Nanobody design against the Act minimal PKS acyl carrier protein

Target, the Act minimal PKS acyl carrier protein from Actinomycetes: MSSISFDDLKAVIGRCIGEADGQEITEGDLGTSFSDLGYDSLAVLEIASQLQREYGLKIPDEAIESMESPQAVLDYVNTSLAAV

Starting nanobody, numbered sequentially along the chain: EVQLVESGGGVVQPGGSLRLSCAASGFTSSIAYMYWYRQAAGIERELIASISVDGSTNYVDSVKGRFTISRDNSENTMYLQMNSLRAEDTGLYYCAALTVSVRDGIAVLHWYWGQGTLVTVSS

Predicted starting complex, target first:
Amino acid sequence: MSSISFDDLKAVIGRCIGEADGQEITEGDLGTSFSDLGYDSLAVLEIASQLQREYGLKIPDEAIESMESPQAVLDYVNTSLAAV
Amino acid sequence: EVQLVESGGGVVQPGGSLRLSCAASGFTSSIAYMYWYRQAAGIERELIASISVDGSTNYVDSVKGRFTISRDNSENTMYLQMNSLRAEDTGLYYCAALTVSVRDGIAVLHWYWGQGTLVTVSS
Repeated sequence: MSSISFDDLKAVIGRCIGEADGQEITEGDLGTSFSDLGYDSLAVLEIASQLQREYGLKIPDEAIESMESPQAVLDYVNTSLAAV
Repeated sequence: EVQLVESGGGVVQPGGSLRLSCAASGFTSSIAYMYWYRQAAGIERELIASISVDGSTNYVDSVKGRFTISRDNSENTMYLQMNSLRAEDTGLYYCAALTVSVRDGIAVLHWYWGQGTLVTVSS
């Protein structure tokens, strides 16, 4: 497994959604900040945690803080998977 | 010392064009992605374009067809060609980079940010 797609990320976010259910990202949202999409820092931490479990990644806290948008998450994960 | 330095901002009329540059220096890790973000007054900055090391590009809908991101790997420089500029394109434009290296079989990634260059679109 050497990359994840937008649909893969969308599914991960869907598994992590709590009280903000029913909201789905689109490809047009990839550049929009998580806060503008309605995700707080706890939601982003949960998404990162799920990605670590599903894809065997280690995502340091400082990298999570720089994940400003869904596109940043895709780029991080795919770069990490491709490097090893 | 790792640096990203933006240039090329300025004042331009609606419908005009600008080309922004981002010069990357001091990097010892591979640069996997480079990005342009834009920040208008009173809102959070948002990603507008990205380019990977292999030349794959992505754009947000609001700039698609008007902006072109490109990368010169021999000079470690990224460009943003902005055409058909509109008043809503006014803002501070930031360059960013995601780097990667491998240590003991583990990928080590890091984000870097520039200081921004101002683009003003007004008549």

All structures and effects on binding described here are computed predictions, with no experiment behind them.

1. Y33V, in CDR1 of the binder, makes predicted binding stronger than in the starting design. Both the tyrosine and the valine lie against D75, on a target helix, so the contact survives the loss of the ring and its hydroxyl. The contacts do not explain the gain, though a compact side chain may fit more easily beside the helix. This variant becomes the parent, the design on which further replacements are made.

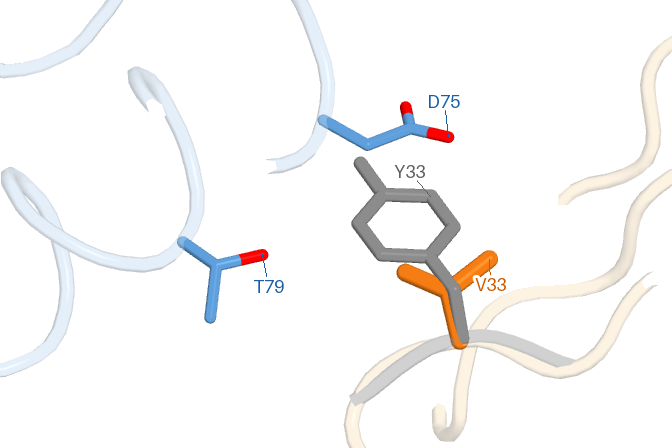
Y33V beside target D75 and T79, with the old side chain in gray, the new one in orange and the target's residues in blue. These views use one predicted model apiece and draw its polar contacts as dashes; the text follows the consensus of the predictions, so the two can differ.

2. W111Y, in CDR3, leaves predicted binding about the same. The tryptophan sits among target A63, S66, A72 and Y76, a largely nonpolar patch. The tyrosine still touches A63, S66 and Y76, and trades packing against A72 for a hydrogen bond to its backbone. A single ring seems sufficient here, and the added polar bond brings no evident net benefit. The parent keeps W111.

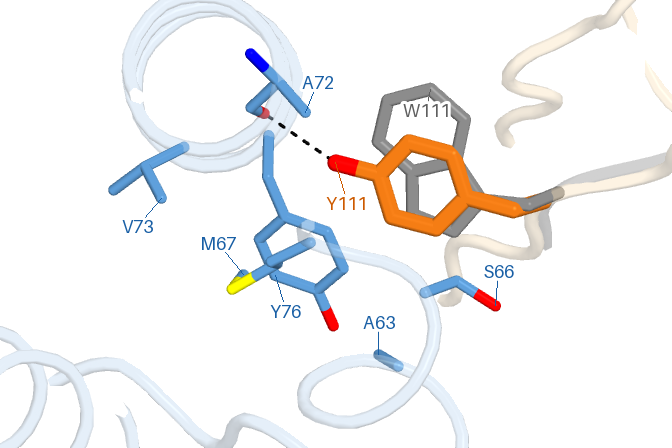
W111Y among target A63, S66, M67, A72, V73 and Y76.

3. With N58F, in CDR2, predicted binding is stronger. The asparagine only grazes target Q71, whereas the phenylalanine rests against L30, G31 and Q71. Binder V60 also gains contact with target G31. The ring probably helps by covering a leucine and the exposed backbone of a glycine, a surface that the short polar amide leaves unused. N58F is carried forward with Y33V.

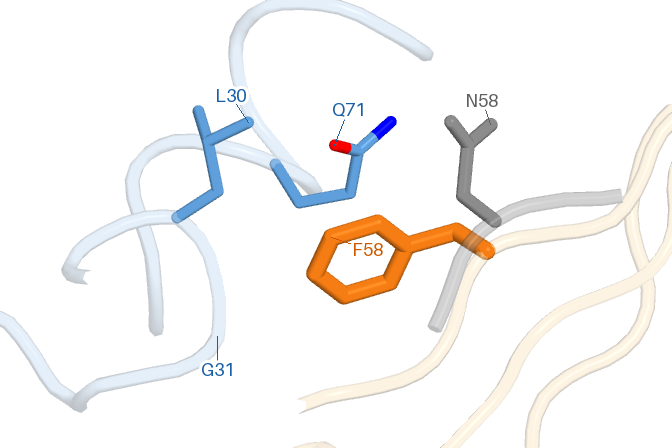
N58F with target L30, G31 and Q71.

4. A32N, in CDR1, weakens predicted binding. The alanine touches target T79, and the asparagine keeps that contact while adding a hydrogen bond to it. Elsewhere, packing is lost between binder R45 and target E68, and between binder V60 and target G31. The larger side chain may nudge the binder out of position, at a cost that one hydrogen bond does not repay. A32 stays.

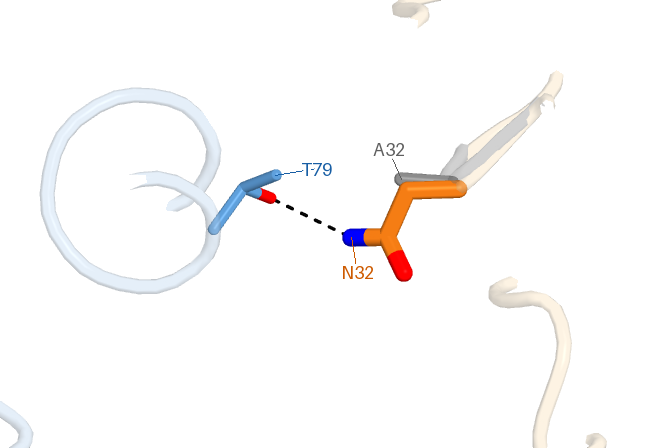
A32N next to target T79.

5. R103E/V108E/W111F, all in CDR3, gives stronger predicted binding. Binder positions 103 and 108 have no lasting contact with the target before or after. F111 keeps the tryptophan's contacts with target A63, S66, A72 and Y76 and adds M67. Binder E44 now meets target D36, while binder V60 and A107 ease away from target G31 and S80, respectively. The phenyl ring may fit the nonpolar patch better, but the glutamates could also affect the loop's shape or electrostatics, and no variant separates these effects. All three replacements enter the parent.

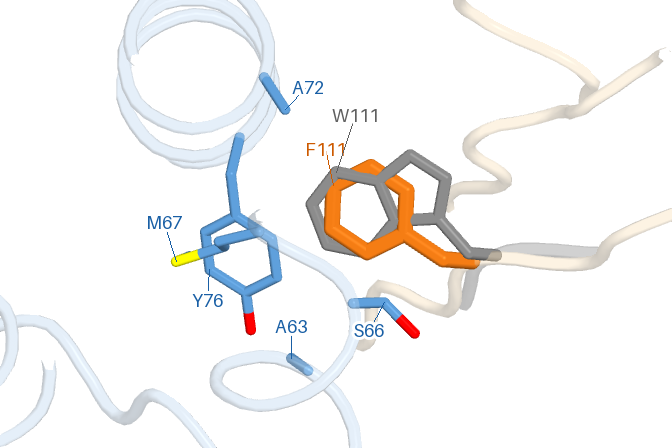
W111F among target A63, S66, M67, A72 and Y76.

6. Predicted binding is much weaker with F58G. In the parent, this CDR2 ring covers target L30, G31 and Q71. The variant cannot be placed reliably on the target, so its contacts are unknown. Glycine removes the whole side chain and makes the backbone more flexible, and either could contribute. The parent keeps F58.

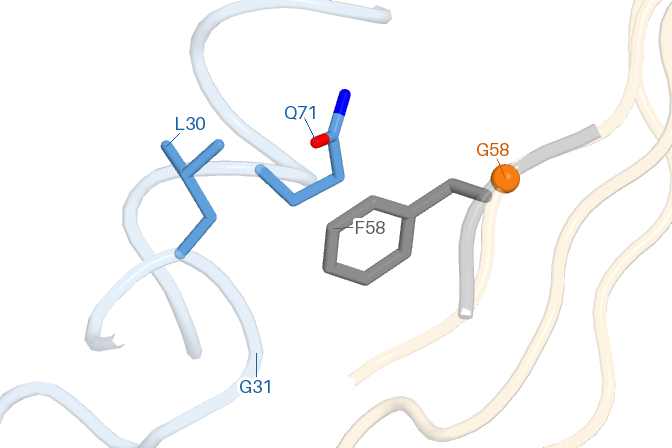
F58G with target L30, G31 and Q71.

7. V33Y, which restores the starting residue in CDR1, makes predicted binding weaker. Either side chain touches target D75, but with the tyrosine, binder F58 loses its contact with target G31. The bulkier residue may disturb how the neighbouring CDR2 settles. Together with variant 1, this shows the same preference for valine in two different backgrounds, and V33 is retained.

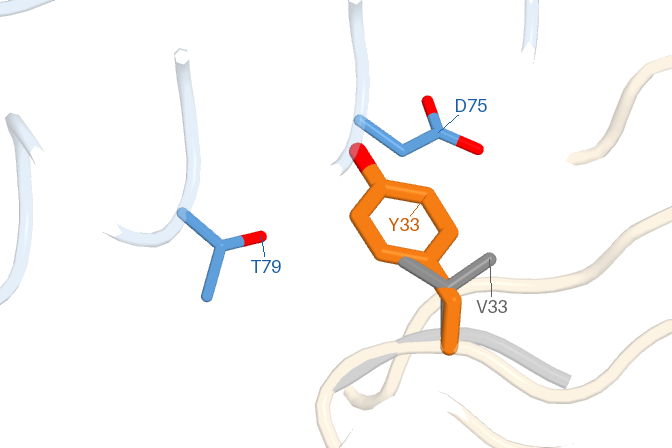
V33Y beside target D75 and T79.

8. L109Y, in CDR3, weakens predicted binding sharply. The leucine lies along a target helix, against Y76, T79 and S80, and no dependable model of the complex emerges with tyrosine. A plausible reading is that the longer, rigid ring and its hydroxyl cannot fit where a branched aliphatic side chain does. L109 stays.

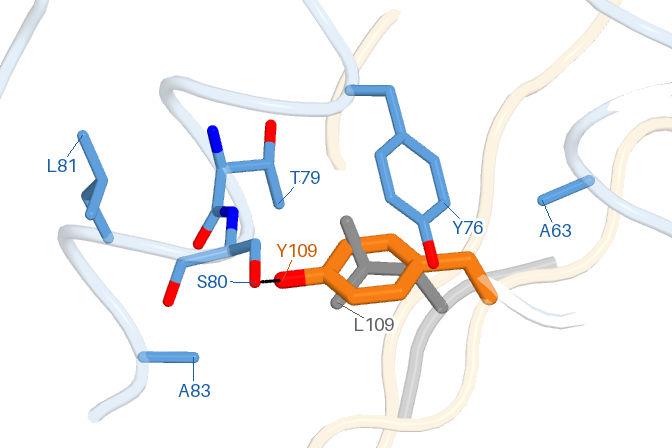
L109Y with target A63, Y76, T79, S80, L81 and A83.

9. L98F, also in CDR3, gives far weaker predicted binding. The leucine sits against target D75 and Y76, on the same helix, while the phenylalanine variant has no well-defined position on the target. Both side chains are hydrophobic, so size or shape is the likelier problem, although there are no new contacts to confirm it. The parent keeps L98.

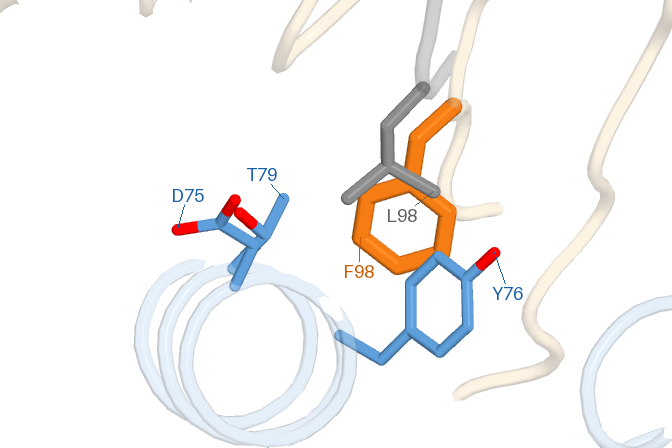
L98F beside target D75, Y76 and T79.

10. With A107L, in CDR3, predicted binding is much weaker. The alanine only brushes target S80, A83 and V84, near the end of the chain, and the leucine makes fuller contact with S80 and A83. However, binder E44 loses target D36, binder V102 loses target A83, and binder F111 loses target A63. The leucine appears to displace V102 and shift the wider interface, so that a local gain in packing is paid for elsewhere. The replacement is dropped.

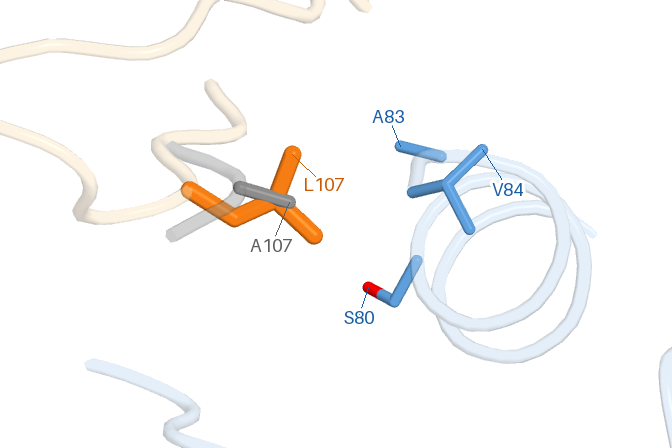
A107L near target S80, A83 and V84.

11. F111I, in CDR3, causes a large fall in predicted binding. The phenylalanine spans target A63, S66, M67, A72 and Y76, but the isoleucine reaches only S66. The binder's framework is affected too: E44 and R45 lose their packing against target D36 and E68, and L47 loses its backbone hydrogen bond to target G31. Since tryptophan, tyrosine and phenylalanine are all accommodated at 111, the patch seems to need the reach and flat face of a ring, beyond hydrophobicity alone. F111 stays.

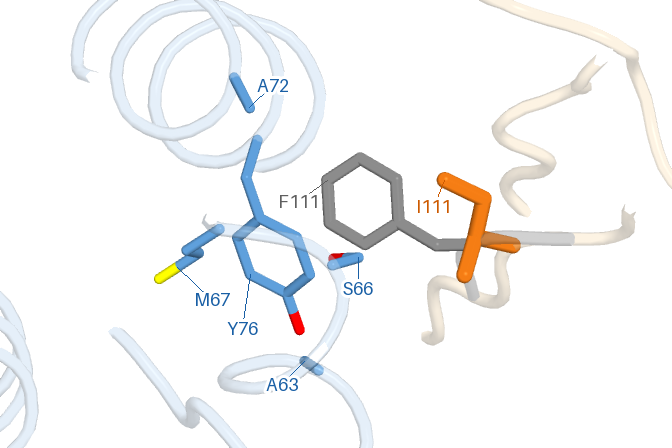
F111I among target A63, S66, M67, A72 and Y76.

12. F58T, in CDR2, makes predicted binding weaker. The threonine gives up the ring's contacts with target L30 and G31 and only skims Q71. Packing between binder R45 and target E68 is also lost. Like the starting asparagine, threonine is probably too short and too polar to cover this surface. The parent is unchanged.

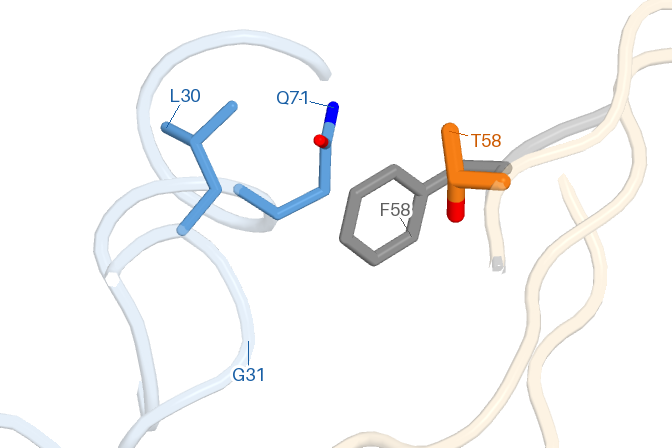
F58T with target L30, G31 and Q71.

13. A32S/L98A/V102I, spread over CDR1 and CDR3, leaves predicted binding far weaker. In the parent, binder A32 touches target T79, binder L98 touches target D75 and Y76, and binder V102 touches target A83. The variant yields no trustworthy arrangement to compare with these. Alanine at 98 could leave a gap against the helix, while the other replacements add a little bulk, but the loss cannot be assigned to any one of them. None is kept.

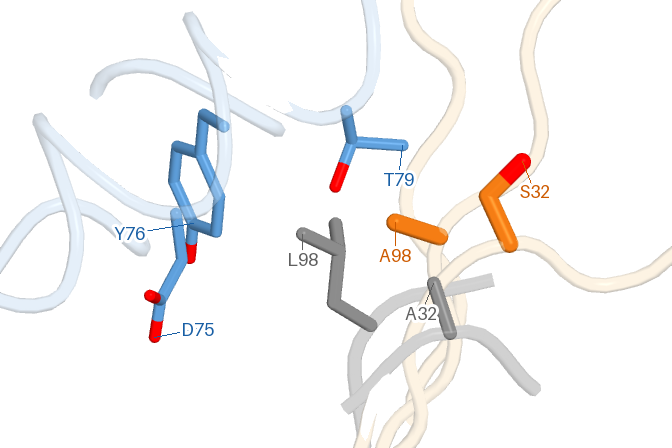
L98A and A32S beside target D75, Y76 and T79.

14. F58N, a return to the starting residue in CDR2, makes predicted binding much weaker. Contact with target L30, G31 and Q71 shrinks to a glancing touch on Q71. Binder E44 and R45 lose their packing against target D36 and E68, and the backbone hydrogen bond between binder L47 and target G31 disappears. The result agrees in direction with variant 3 and suggests that the ring also helps seat the adjoining framework. F58 is retained.

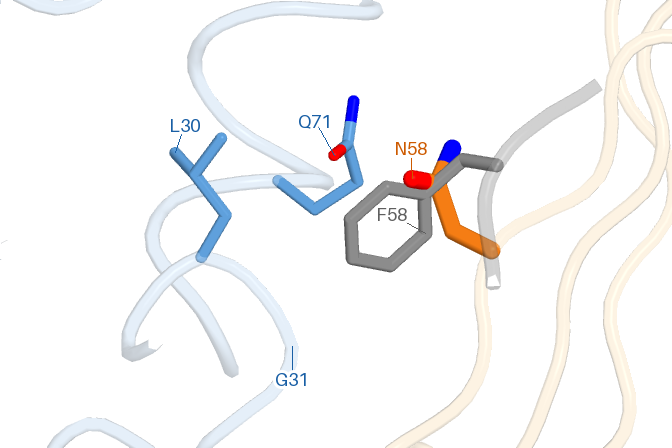
F58N with target L30, G31 and Q71.

15. Predicted binding is far weaker with A32E, in CDR1. The alanine's methyl group meets target T79, while the glutamate variant finds no convincing placement. Glutamate is larger and would bring a negative charge toward the helix that carries target D75. Crowding would account for both this result and that of A32N, and charge repulsion may add to it here. A32 stays.

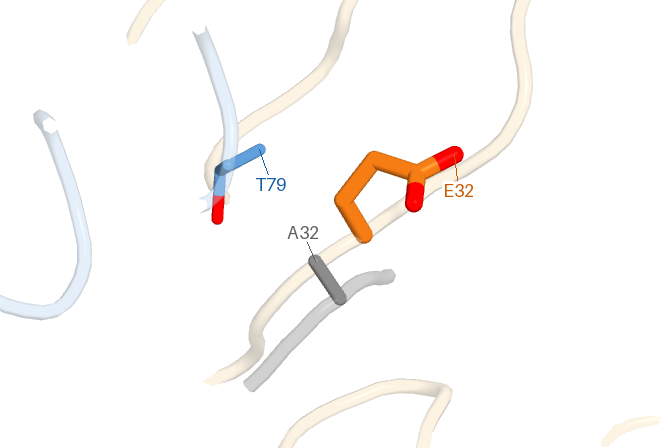
A32E next to target T79.

16. F58H/L98H/F111T, across CDR2 and CDR3, greatly weakens predicted binding. In the parent, binder F58 covers target L30, G31 and Q71, binder L98 meets target D75 and Y76, and binder F111 fills the patch around target M67 and A72. The modelled complex of the variant is too uncertain to give contacts. Making all of these nonpolar side chains polar probably removes much of the hydrophobic burial, though their separate shares are unknown. The parent stands.

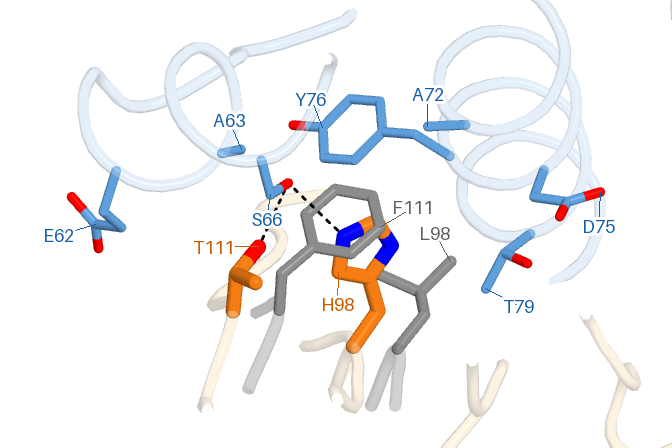
F111T and L98H with target E62, A63, S66, A72, D75, Y76 and T79.

The best design is variant 5, which carries Y33V/N58F/R103E/V108E/W111F relative to the start. Its predicted binding is much stronger than that of the starting nanobody, and its interface is modelled with moderate confidence.

Final sequence: EVQLVESGGGVVQPGGSLRLSCAASGFTSSIAVMYWYRQAAGIERELIASISVDGSTFYVDSVKGRFTISRDNSENTMYLQMNSLRAEDTGLYYCAALTVSVEDGIAELHFYWGQGTLVTVSS

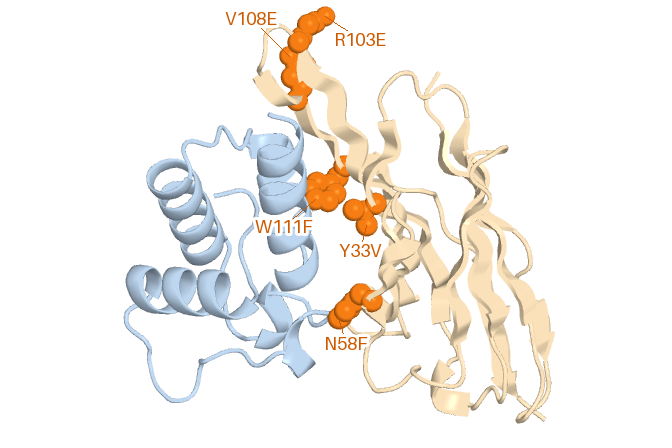
The whole final complex, with the target in pale blue, the binder in pale orange and the side chains that differ from the start as orange spheres.

The predictions favor a binder with aromatic rings at two sites on this target. At binder position 58, phenylalanine covers target L30, G31 and Q71, and is preferred to asparagine, threonine and glycine. At binder position 111, a ring occupies the patch formed by target A63, S66, M67, A72 and Y76. Tryptophan and tyrosine perform about equally there, and phenylalanine belongs to the best design, although its own contribution is not isolated.

Along the target helix from D75 to A83, the predictions favor small or medium aliphatic side chains on the binder: alanine at 32 and 107, valine at 33, and leucine at 98 and 109. Binder V100 and V102 also line this helix. Other modelled contacts are never tested by replacement and are reasonable to preserve. These include the hydrogen bond from binder Y35 to target D75, the salt bridge from binder R45 to target E68, the backbone hydrogen bond from binder L47 to target G31, and the packing of binder E44 and W113 against target D36 and E68.

The changes to avoid, according to the predictions, are removing the ring at binder position 58 or 111, placing a ring at 33, 98 or 109, and enlarging the alanine at 32 or 107. An extra hydrogen bond or closer packing at one position is not enough to strengthen predicted binding, so each replacement is best judged by how the whole interface responds.